# Mutating a minibinder against a Streptomyces DUF4259 protein

The starting design was a 69-residue minibinder that laid two helices across a largely helical patch of its target, a DUF4259 domain-containing protein from Streptomyces.

Target sequence: MDAVPLIEITRRALAHSEEAADVVTEAWQAQALAEAVGVHLAMTGPPEVRAQAGGLREASGRACGSLRGPGQRSDGARAAHLTEMSDPLSALHELGDLLGEAGGALVRVAVDAEEEGLYWRCIEGIDAADECGDRVTAILRRLALRPRPFRRAPPAGPGGTAGARPVGGDAAPVCEDGLPVREGA

Starting design: SEEEFEAFSEAALERLYEAKEEWLDEARRESDEDDLDEAIARVERRYRRIYNRFRKVLLEEFEEAMAAQ

Modelled complex:
């Protein structure tokens, strides 16, 4: 399954979680997904993000250990179904949002927690969500700064894109945006 | 008002401050003399960050409660 649907399922499950145990479980699921995304990017992602992806994997793995308490079962991890990531930017945006939402939900649980064990698990989970969220943001920023491999897309269109428009429209991209002469073309 | 929010949030933020003190005690136990200042700085950064998230969530809860009046 692709990463985006798995993350979206987890975001919905977290949003519908009302019991403290369910919130902690979905925060654990979020970290398992973050670890799996980190593994995938470290193995198959662009070279410039592989070290950061390794850092995400390691931080999320530690967080899974901290959030795993009595009743957490690894055989229920949605991350086990992750086999592809067709849109890494979308997956990372969704993962960042999920981690932020998990942190917020854990605060609400911590505020009402009567047991110290639950309180500390929430606090550690919040800290981990913040750290992993930063790591996701850093990867996103690195990916957003990547130049295209062979060309810069001018405002007017992508030269060499086969089948974009059959008629005349693309012939203008090099010349059409020629109203002002710009180096970024 | 700000005074009403501080009353609303007081217990949760005080409990979090106690958690910070436990982190500081742990840092003192685990660090030698040369590393202690950096370990304390790490605890302070962690606390400030979690504190800011607590305030954000508590403010959202407070604003929802005030809007319901």
């Amino acid at each position: 399954m692709d990463a985006v649907p798995l993350i979206e399922i987890t975001r919905r499950a977290l949003a519908h979680s009302e019991e403290a145990a369910d919130v902690v479980t979905e925060a654990w699921q979020a970290q398992a997904l973050a670890e799996a995304v980190g593994v995938h990017l470290a193995m198959t992602g662009p070279p410039e993000v592989r070290a950061q992806a390794g850092g995400l994997r390691e931080a999320s793995g530690r967080a899974c250990g901290s959030l795993r308490g009595p009743g957490q079962r690894s055989d229920g991890a949605r991350a086990a179904h992750l086999t592809e990531m067709s849109d890494p930017l979308s997956a990372l945006h969704e993962l960042g949002d999920l981690l932020g939402e998990a942190g917020g939900a854990l605060v609400r649980v911590a505020v009402d927690a009567e047991e110290e064990g639950l309180y500390w698990r929430c606090i550690e989970g919040i800290d981990a969500a913040d750290e992993c969220g930063d790591r996701v943001t850093a990867i996103l920023r690195r990916l957003a700064l990547r130049p295209r491999p062979f060309r810069r897309a001018p405002p007017a269109g992508p030269g060499g894109t086969a089948g974009a428009r059959p008629v005349g429209g693309d012939a203008a991209p090099v010349c059409e945006d020629g109203l002002p002469v710009r180096e970024g073309a | 008002s700000e005074e009403e929010f501080e009353a609303f949030s007081e217990a949760a933020l005080e409990r979090l401050y106690e958690a910070k003190e436990e982190w500081l005690d742990e840092a003192r136990r685990e660090s030698d003399e040369d590393d202690l200042d950096e370990a304390i700085a790490r605890v302070e950064r962690r606390y400030r960050r979690i504190y800011n998230r607590f305030r954000k969530v508590l403010l959202e809860e407070f604003e929802e409660a005030m809007a319901a009046q």

The binder's first helix ran past target V111, E116, Y119 and W120. Its second helix set F54 among target V107, V111, I123 and I126, and pointed arginines at the target's acidic D127, D130 and D134. All structures and binding effects described here were a prediction model's guesses, presumably sensible but never measured.

Each variant was made from the parent sequence, meaning the best design up to that point, and compared with it. Mutated positions always refer to the binder.

## 1. Positions 46 and 50

The first variant combined R to W at position 46 with I to Y at position 50, both in the second helix. R46 had formed a salt bridge with target D127, and I50 had rested against target I126 and D127.

The variant underperformed in silico and was dropped. The binder shifted, with W46 meeting target W120 and Y50 hydrogen bonding to target D127 and the backbone of I123. These contacts may not have repaid the loss of a positive charge beside D127 and the need to accommodate two large rings.

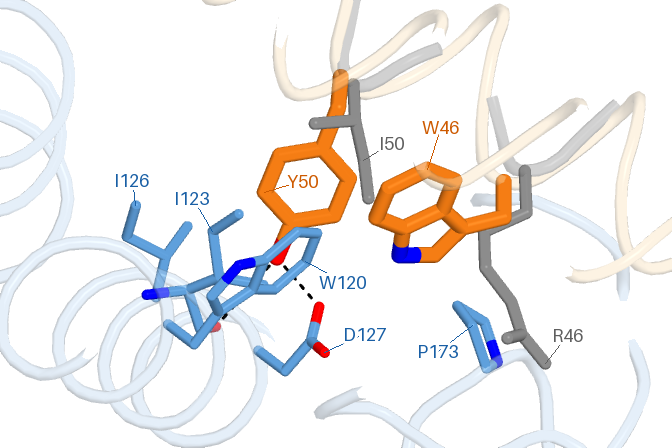
R to W at position 46 and I to Y at position 50 near target W120, I123, I126 and D127, with the old binder overlaid on the new pose (old side chains gray, new ones orange, target residues blue). Each close-up shows one of several predicted models, with close polar atoms joined by dashes; the text counts only contacts that most of the models share.

## 2. Position 23

In the first helix, W to M at position 23 replaced a ring that had touched target W120 and I123.

Predicted affinity was higher, and the variant became the parent sequence. M23 kept the contact with target W120 but not with I123. The contacts alone did not explain the gain, though a slim, flexible side chain may have fitted more easily beside the target's tryptophan.

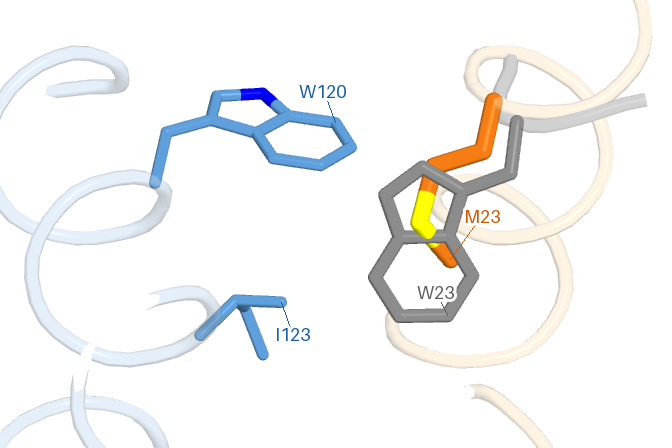
W to M at position 23, beside target W120 and I123.

## 3. Positions 50 and 61

This variant paired I to R at position 50 with E to M at position 61. In the parent sequence, I50 lay against target I123, I126 and D127, while E61 made a salt bridge with target R108.

The pair outperformed the parent sequence in silico, and both mutations were carried forward. In a shifted pose, R50 kept isoleucine's contacts and formed a salt bridge with target D127, while binder R46 lost its own. M61 lay against target R108 and V111, binder F8 reached V111 too, and binder E64 paired with R108. Fuller nonpolar cover of V111 or the new charge pairing could have helped, but this variant did not separate them.

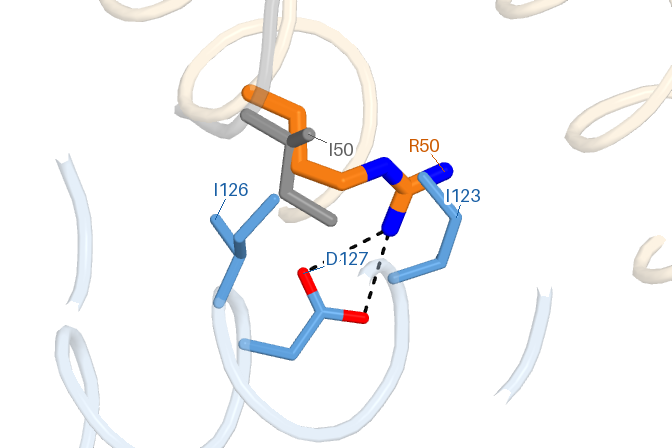
I to R at position 50 near target I123, I126 and D127, with the old binder overlaid on the new pose.

## 4. Positions 15 and 23

The first helix received R to V at position 15 and M to Y at position 23. R15 had hydrogen bonded to the backbone of target A113, paired with E116 and leaned on Y119. M23 had touched target W120.

The result was a large predicted loss, so neither was kept. The binder moved, V15 retained only the contact with target Y119, and Y23 merely grazed target W120. Valine could not supply arginine's polar interactions, a plausible cause, although returning a bulky ring to position 23 may also have hurt.

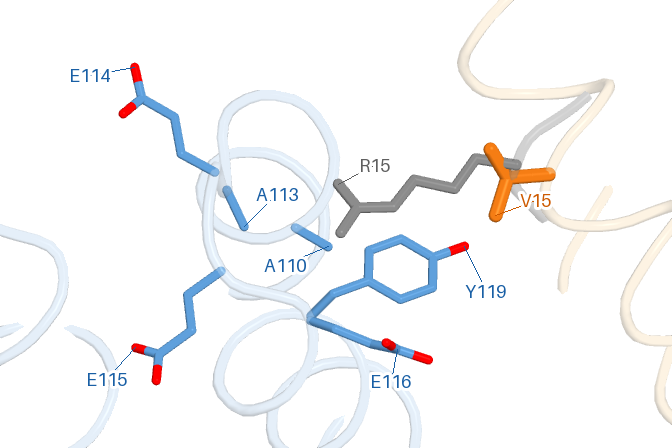
R to V at position 15, with target A113, E116 and Y119 among the surrounding residues.

## 5. Positions 51 and 53

Y to R at position 51 accompanied R to K at position 53. Y51 had no consistent partner on the target. R53 had hydrogen bonded to the backbone of target G100, lain across G103 and V107, and formed a salt bridge with D130.

Predicted affinity was essentially unchanged, and the parent sequence stayed. R51 also remained out of steady contact. K53 gave up the backbone hydrogen bond but touched target V107 and I126 and still paired with D130, suggesting that lysine could do much of arginine's job.

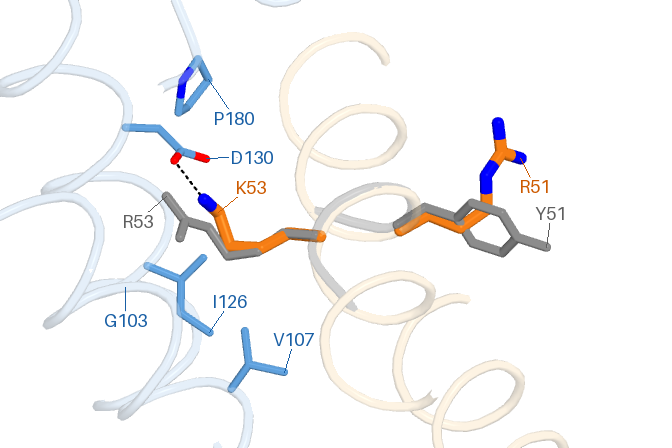
Y to R at position 51 and R to K at position 53, shown with target G103, V107, I126 and D130 and the old binder overlaid on the new pose.

## 6. Positions 38 and 50

The mutations were E to R at position 38 and R to V at position 50. E38 had made no lasting contact, whereas R50 had touched target I123 and I126 and paired with D127.

The variant ranked about level with the parent sequence and was not adopted. R38 found no steady partner, and V50 touched the same target residues without the salt bridge. As the pose adjusted, binder R46 regained its bridge to target D127, which may have compensated.

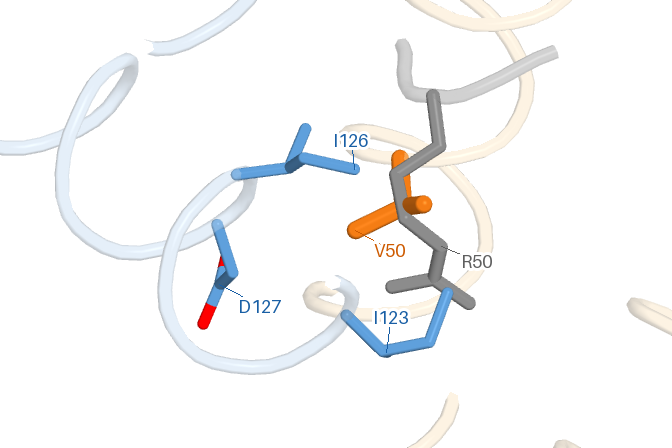
R to V at position 50, facing target I123, I126 and D127.

## 7. Positions 16 and 53

Here L to G at position 16 came with R to S at position 53. L16 had only brushed target Y119 and I123, while R53 had spanned target G100, G103, V107 and D130.

Predicted affinity was far lower, and the variant was discarded. The binder could not be placed reliably, so no new contacts could be read. Glycine may have destabilized the first helix, and serine lacked the length and charge to form a salt bridge with target D130. Either could have contributed.

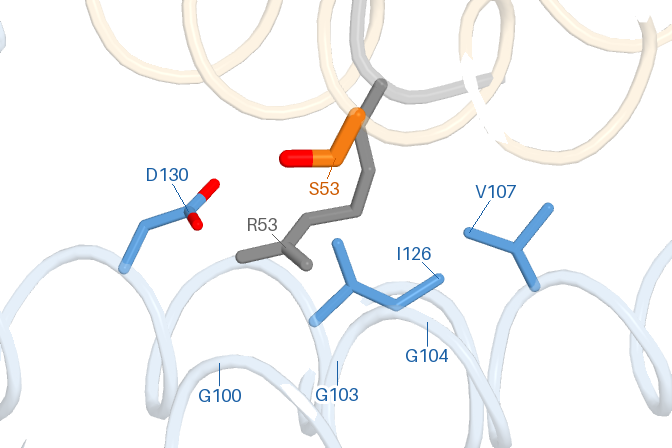
R to S at position 53 near target G100, G103, V107 and D130, with the variant overlaid on the earlier design's pose.

## 8. Positions 41 and 46

The second helix received A to P at position 41 and R to E at position 46. A41 had no regular contact with the target, and R46 had rested against target D127.

This variant ranked far lower and was set aside. E46 put a negative charge near target D127, the pose moved, and binder R53 lost its hydrogen bond to target G100. Charge repulsion and proline's tendency to break helices were both credible explanations.

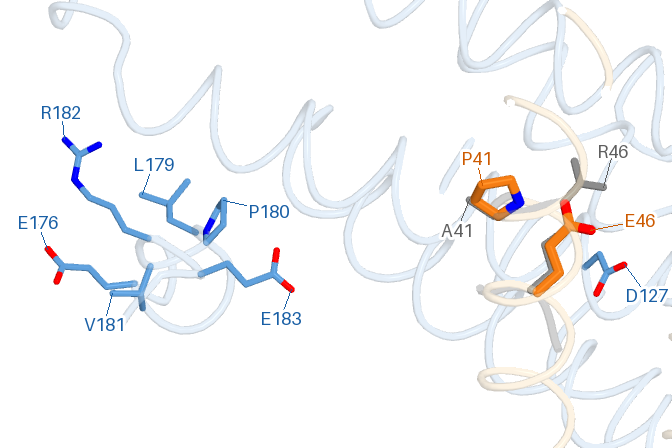
A to P at position 41 and R to E at position 46, shown with target D127, E176 and L179 through E183.

## 9. Position 50

R to V at position 50 was next made alone, removing the arginine that lay over target I123 and I126 and paired with D127.

The predicted effect was neutral, leaving the parent sequence in place. V50 touched the same residues, and binder R46 again took up the salt bridge to target D127. A charge at position 50 thus seemed dispensable with R46 nearby. This hinted that M61 mattered to the predicted gain in variant 3, although it was never tested alone.

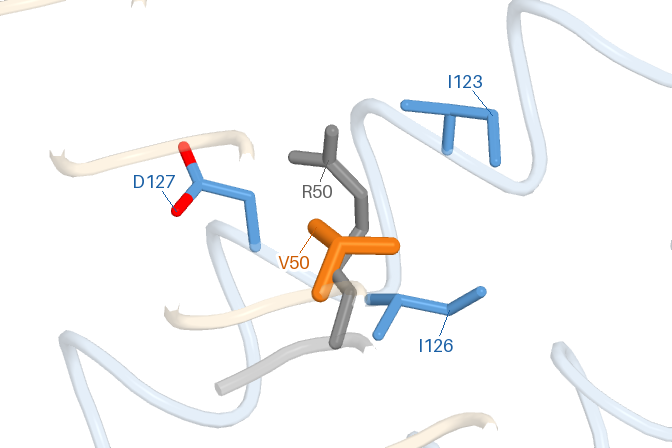
R to V at position 50, beside target I123, I126 and D127.

## 10. Positions 23 and 46

M to Q at position 23 was combined with R to K at position 46. The old residues had contacted target W120 and D127, respectively.

There was no clear predicted gain or loss, and neither mutation was retained. In a shifted pose, Q23 and K46 only skimmed those same partners. Close packing at these positions seemed unnecessary, perhaps because position 23 stayed slim and position 46 stayed positive.

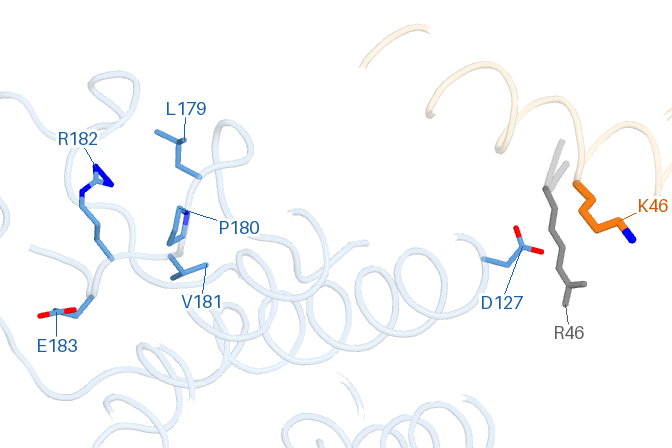
R to K at position 46, shown with target D127 and L179 through E183.

## 11. Positions 22 and 38

This variant carried E to M at position 22 and E to L at position 38. E22 had lain against target W120, and E38 had no stable target contact.

It performed much like the parent sequence in silico and was not taken forward. M22 still touched target W120, while L38 engaged nothing consistently. Making these side chains nonpolar apparently added little to the interface.

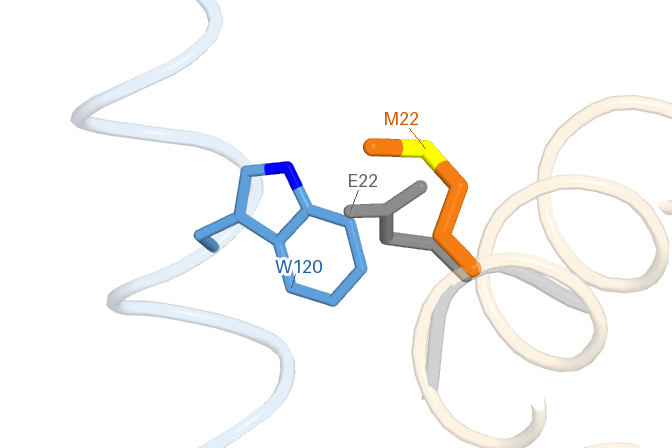
E to M at position 22, next to target W120.

## 12. Positions 22 and 53

E to Q at position 22 was tried with R to K at position 53. E22 had touched target W120, and R53 had reached from the backbone of target G100 to D130.

Predicted affinity held steady, and the parent sequence was retained. The pose shifted, but Q22 stayed on target W120, and K53 again touched target V107 and I126 while pairing with D130. Position 22 appeared not to need its charge, and position 53 appeared to accept either long basic residue.

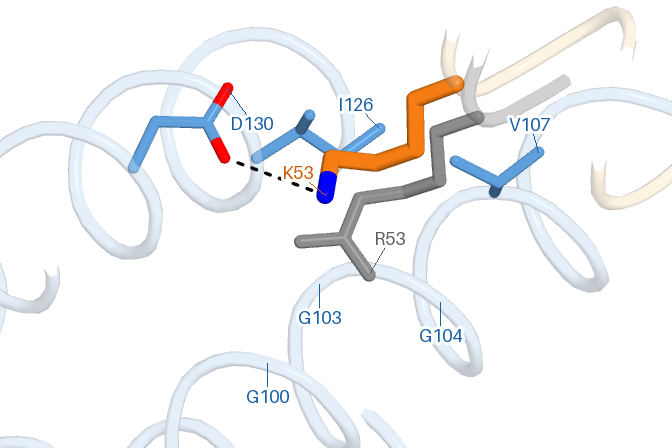
R to K at position 53, among target G100, G103, V107, I126 and D130.

## 13. Positions 15 and 61

R to K at position 15 was joined by M to D at position 61. R15 had engaged target A113, E116 and Y119, and M61 had covered target R108 and V111.

The predicted effect was negative, so the variant was dropped. K15 kept the contacts with target A113 and Y119 but lost the salt bridge to E116. D61 paired with target R108 but left V111, as did binder F8 in the altered pose. The missing bridge, the reduced cover of V111 or both probably outweighed the new charge pair.

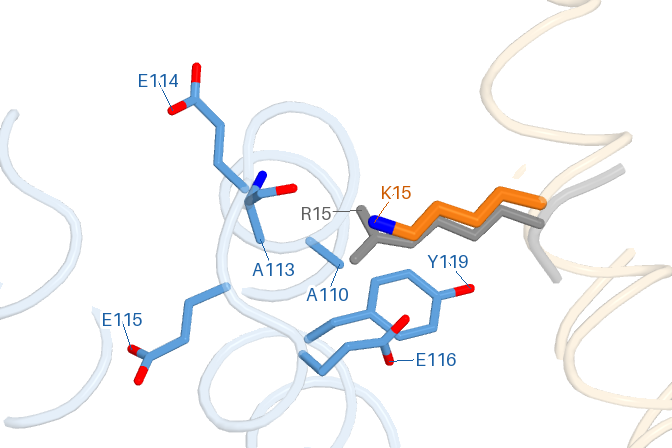
R to K at position 15, near target A113, E116 and Y119.

## 14. Position 33

E to G at position 33 changed a residue early in the second helix that had no steady contact with the target.

The ranking hardly moved, and the mutation was not kept. G33 likewise stayed clear of the target, so any added flexibility probably had little bearing on the interface.

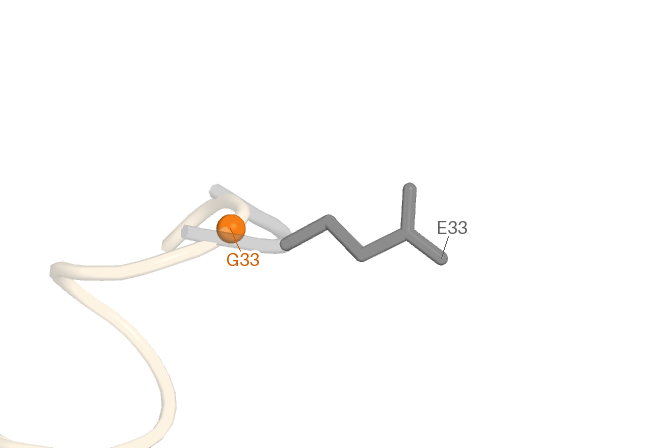
E to G at position 33, with no target residue close enough to be drawn.

## 15. Position 45

R to Y at position 45 replaced another second-helix residue without a consistent target partner.

Predicted affinity was about the same, and the parent sequence stood. Y45 made only glancing contact with target D134, presumably too little to matter.

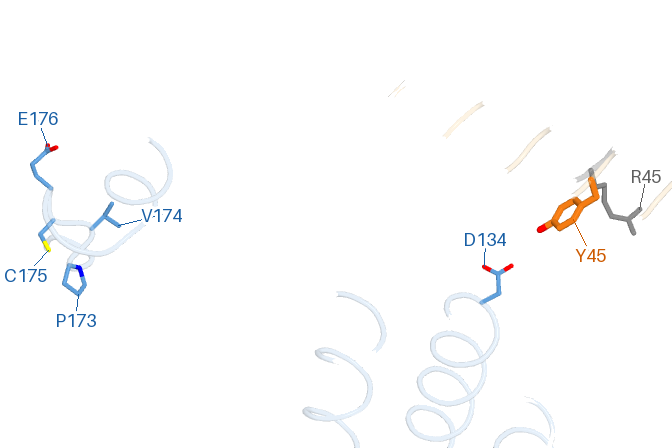
R to Y at position 45, shown with target D134 and P173 through E176.

## 16. Positions 16 and 46

L to F at position 16 was paired with R to L at position 46. L16 had lightly touched target Y119 and I123, and R46 had sat against target D127.

The variant underperformed by a wide margin in silico and was rejected. No dependable pose emerged, so contacts could not explain the result. Phenylalanine may have crowded the first helix, while leucine removed a positive charge beside the target's acidic patch.

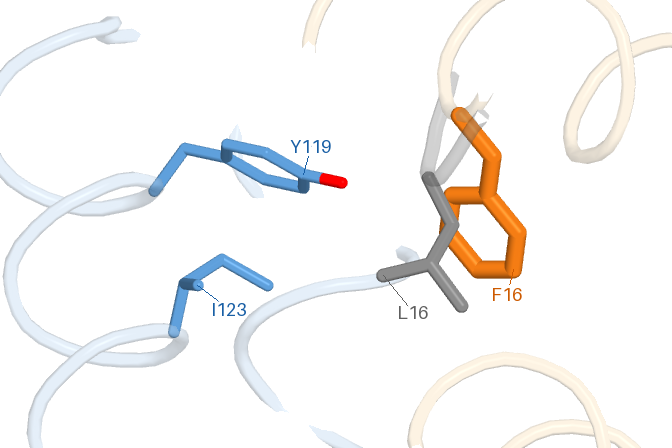
L to F at position 16 near target Y119 and I123, with the variant overlaid on the earlier design's pose.

## The final design and what the target favored

The best design was variant 3, which ranked far higher in silico than the starting design and had a confidently predicted interface. It carried W to M at position 23, I to R at position 50 and E to M at position 61.

Final design: SEEEFEAFSEAALERLYEAKEEMLDEARRESDEDDLDEAIARVERRYRRRYNRFRKVLLEMFEEAMAAQ

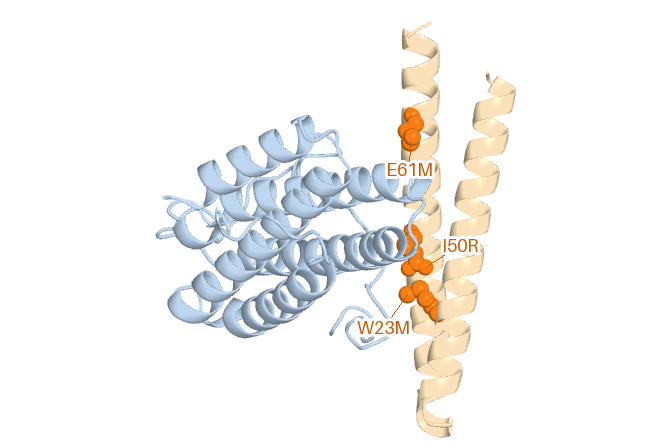
The whole final complex, with the target pale blue, the binder pale orange and the side chains that differ from the start as orange spheres.

The predictions favored a nonpolar center bordered by complementary charges. Binder F8, A12, F54, V57 and M61 covered the target's V107, V111, I123 and I126, although only position 61 among these was varied. Beside target W120, binder position 23 did better with methionine than tryptophan and also tolerated glutamine.

At the edges, the favored designs kept arginine at binder position 15, reaching target E116 and the A113 backbone, and arginine or lysine at positions 46 and 53, facing target D127 and D130. Binder R49 paired with target D130 and D134, and binder E60 and E64 with target R108, but these were not mutated. Position 50 accepted arginine or valine, and positions 22, 33, 38, 45 and 51 tolerated the substitutions tried.

The predictions argued against replacing binder R15, removing the positive charge at position 46 or 53, or putting a bulky ring at 23. They also disfavored variants with glycine or phenylalanine at 16, proline at 41, tyrosine at 50 or aspartate at 61. Apart from tryptophan at 23, these cautions came from paired mutations, so each residue's share of the predicted loss remained uncertain.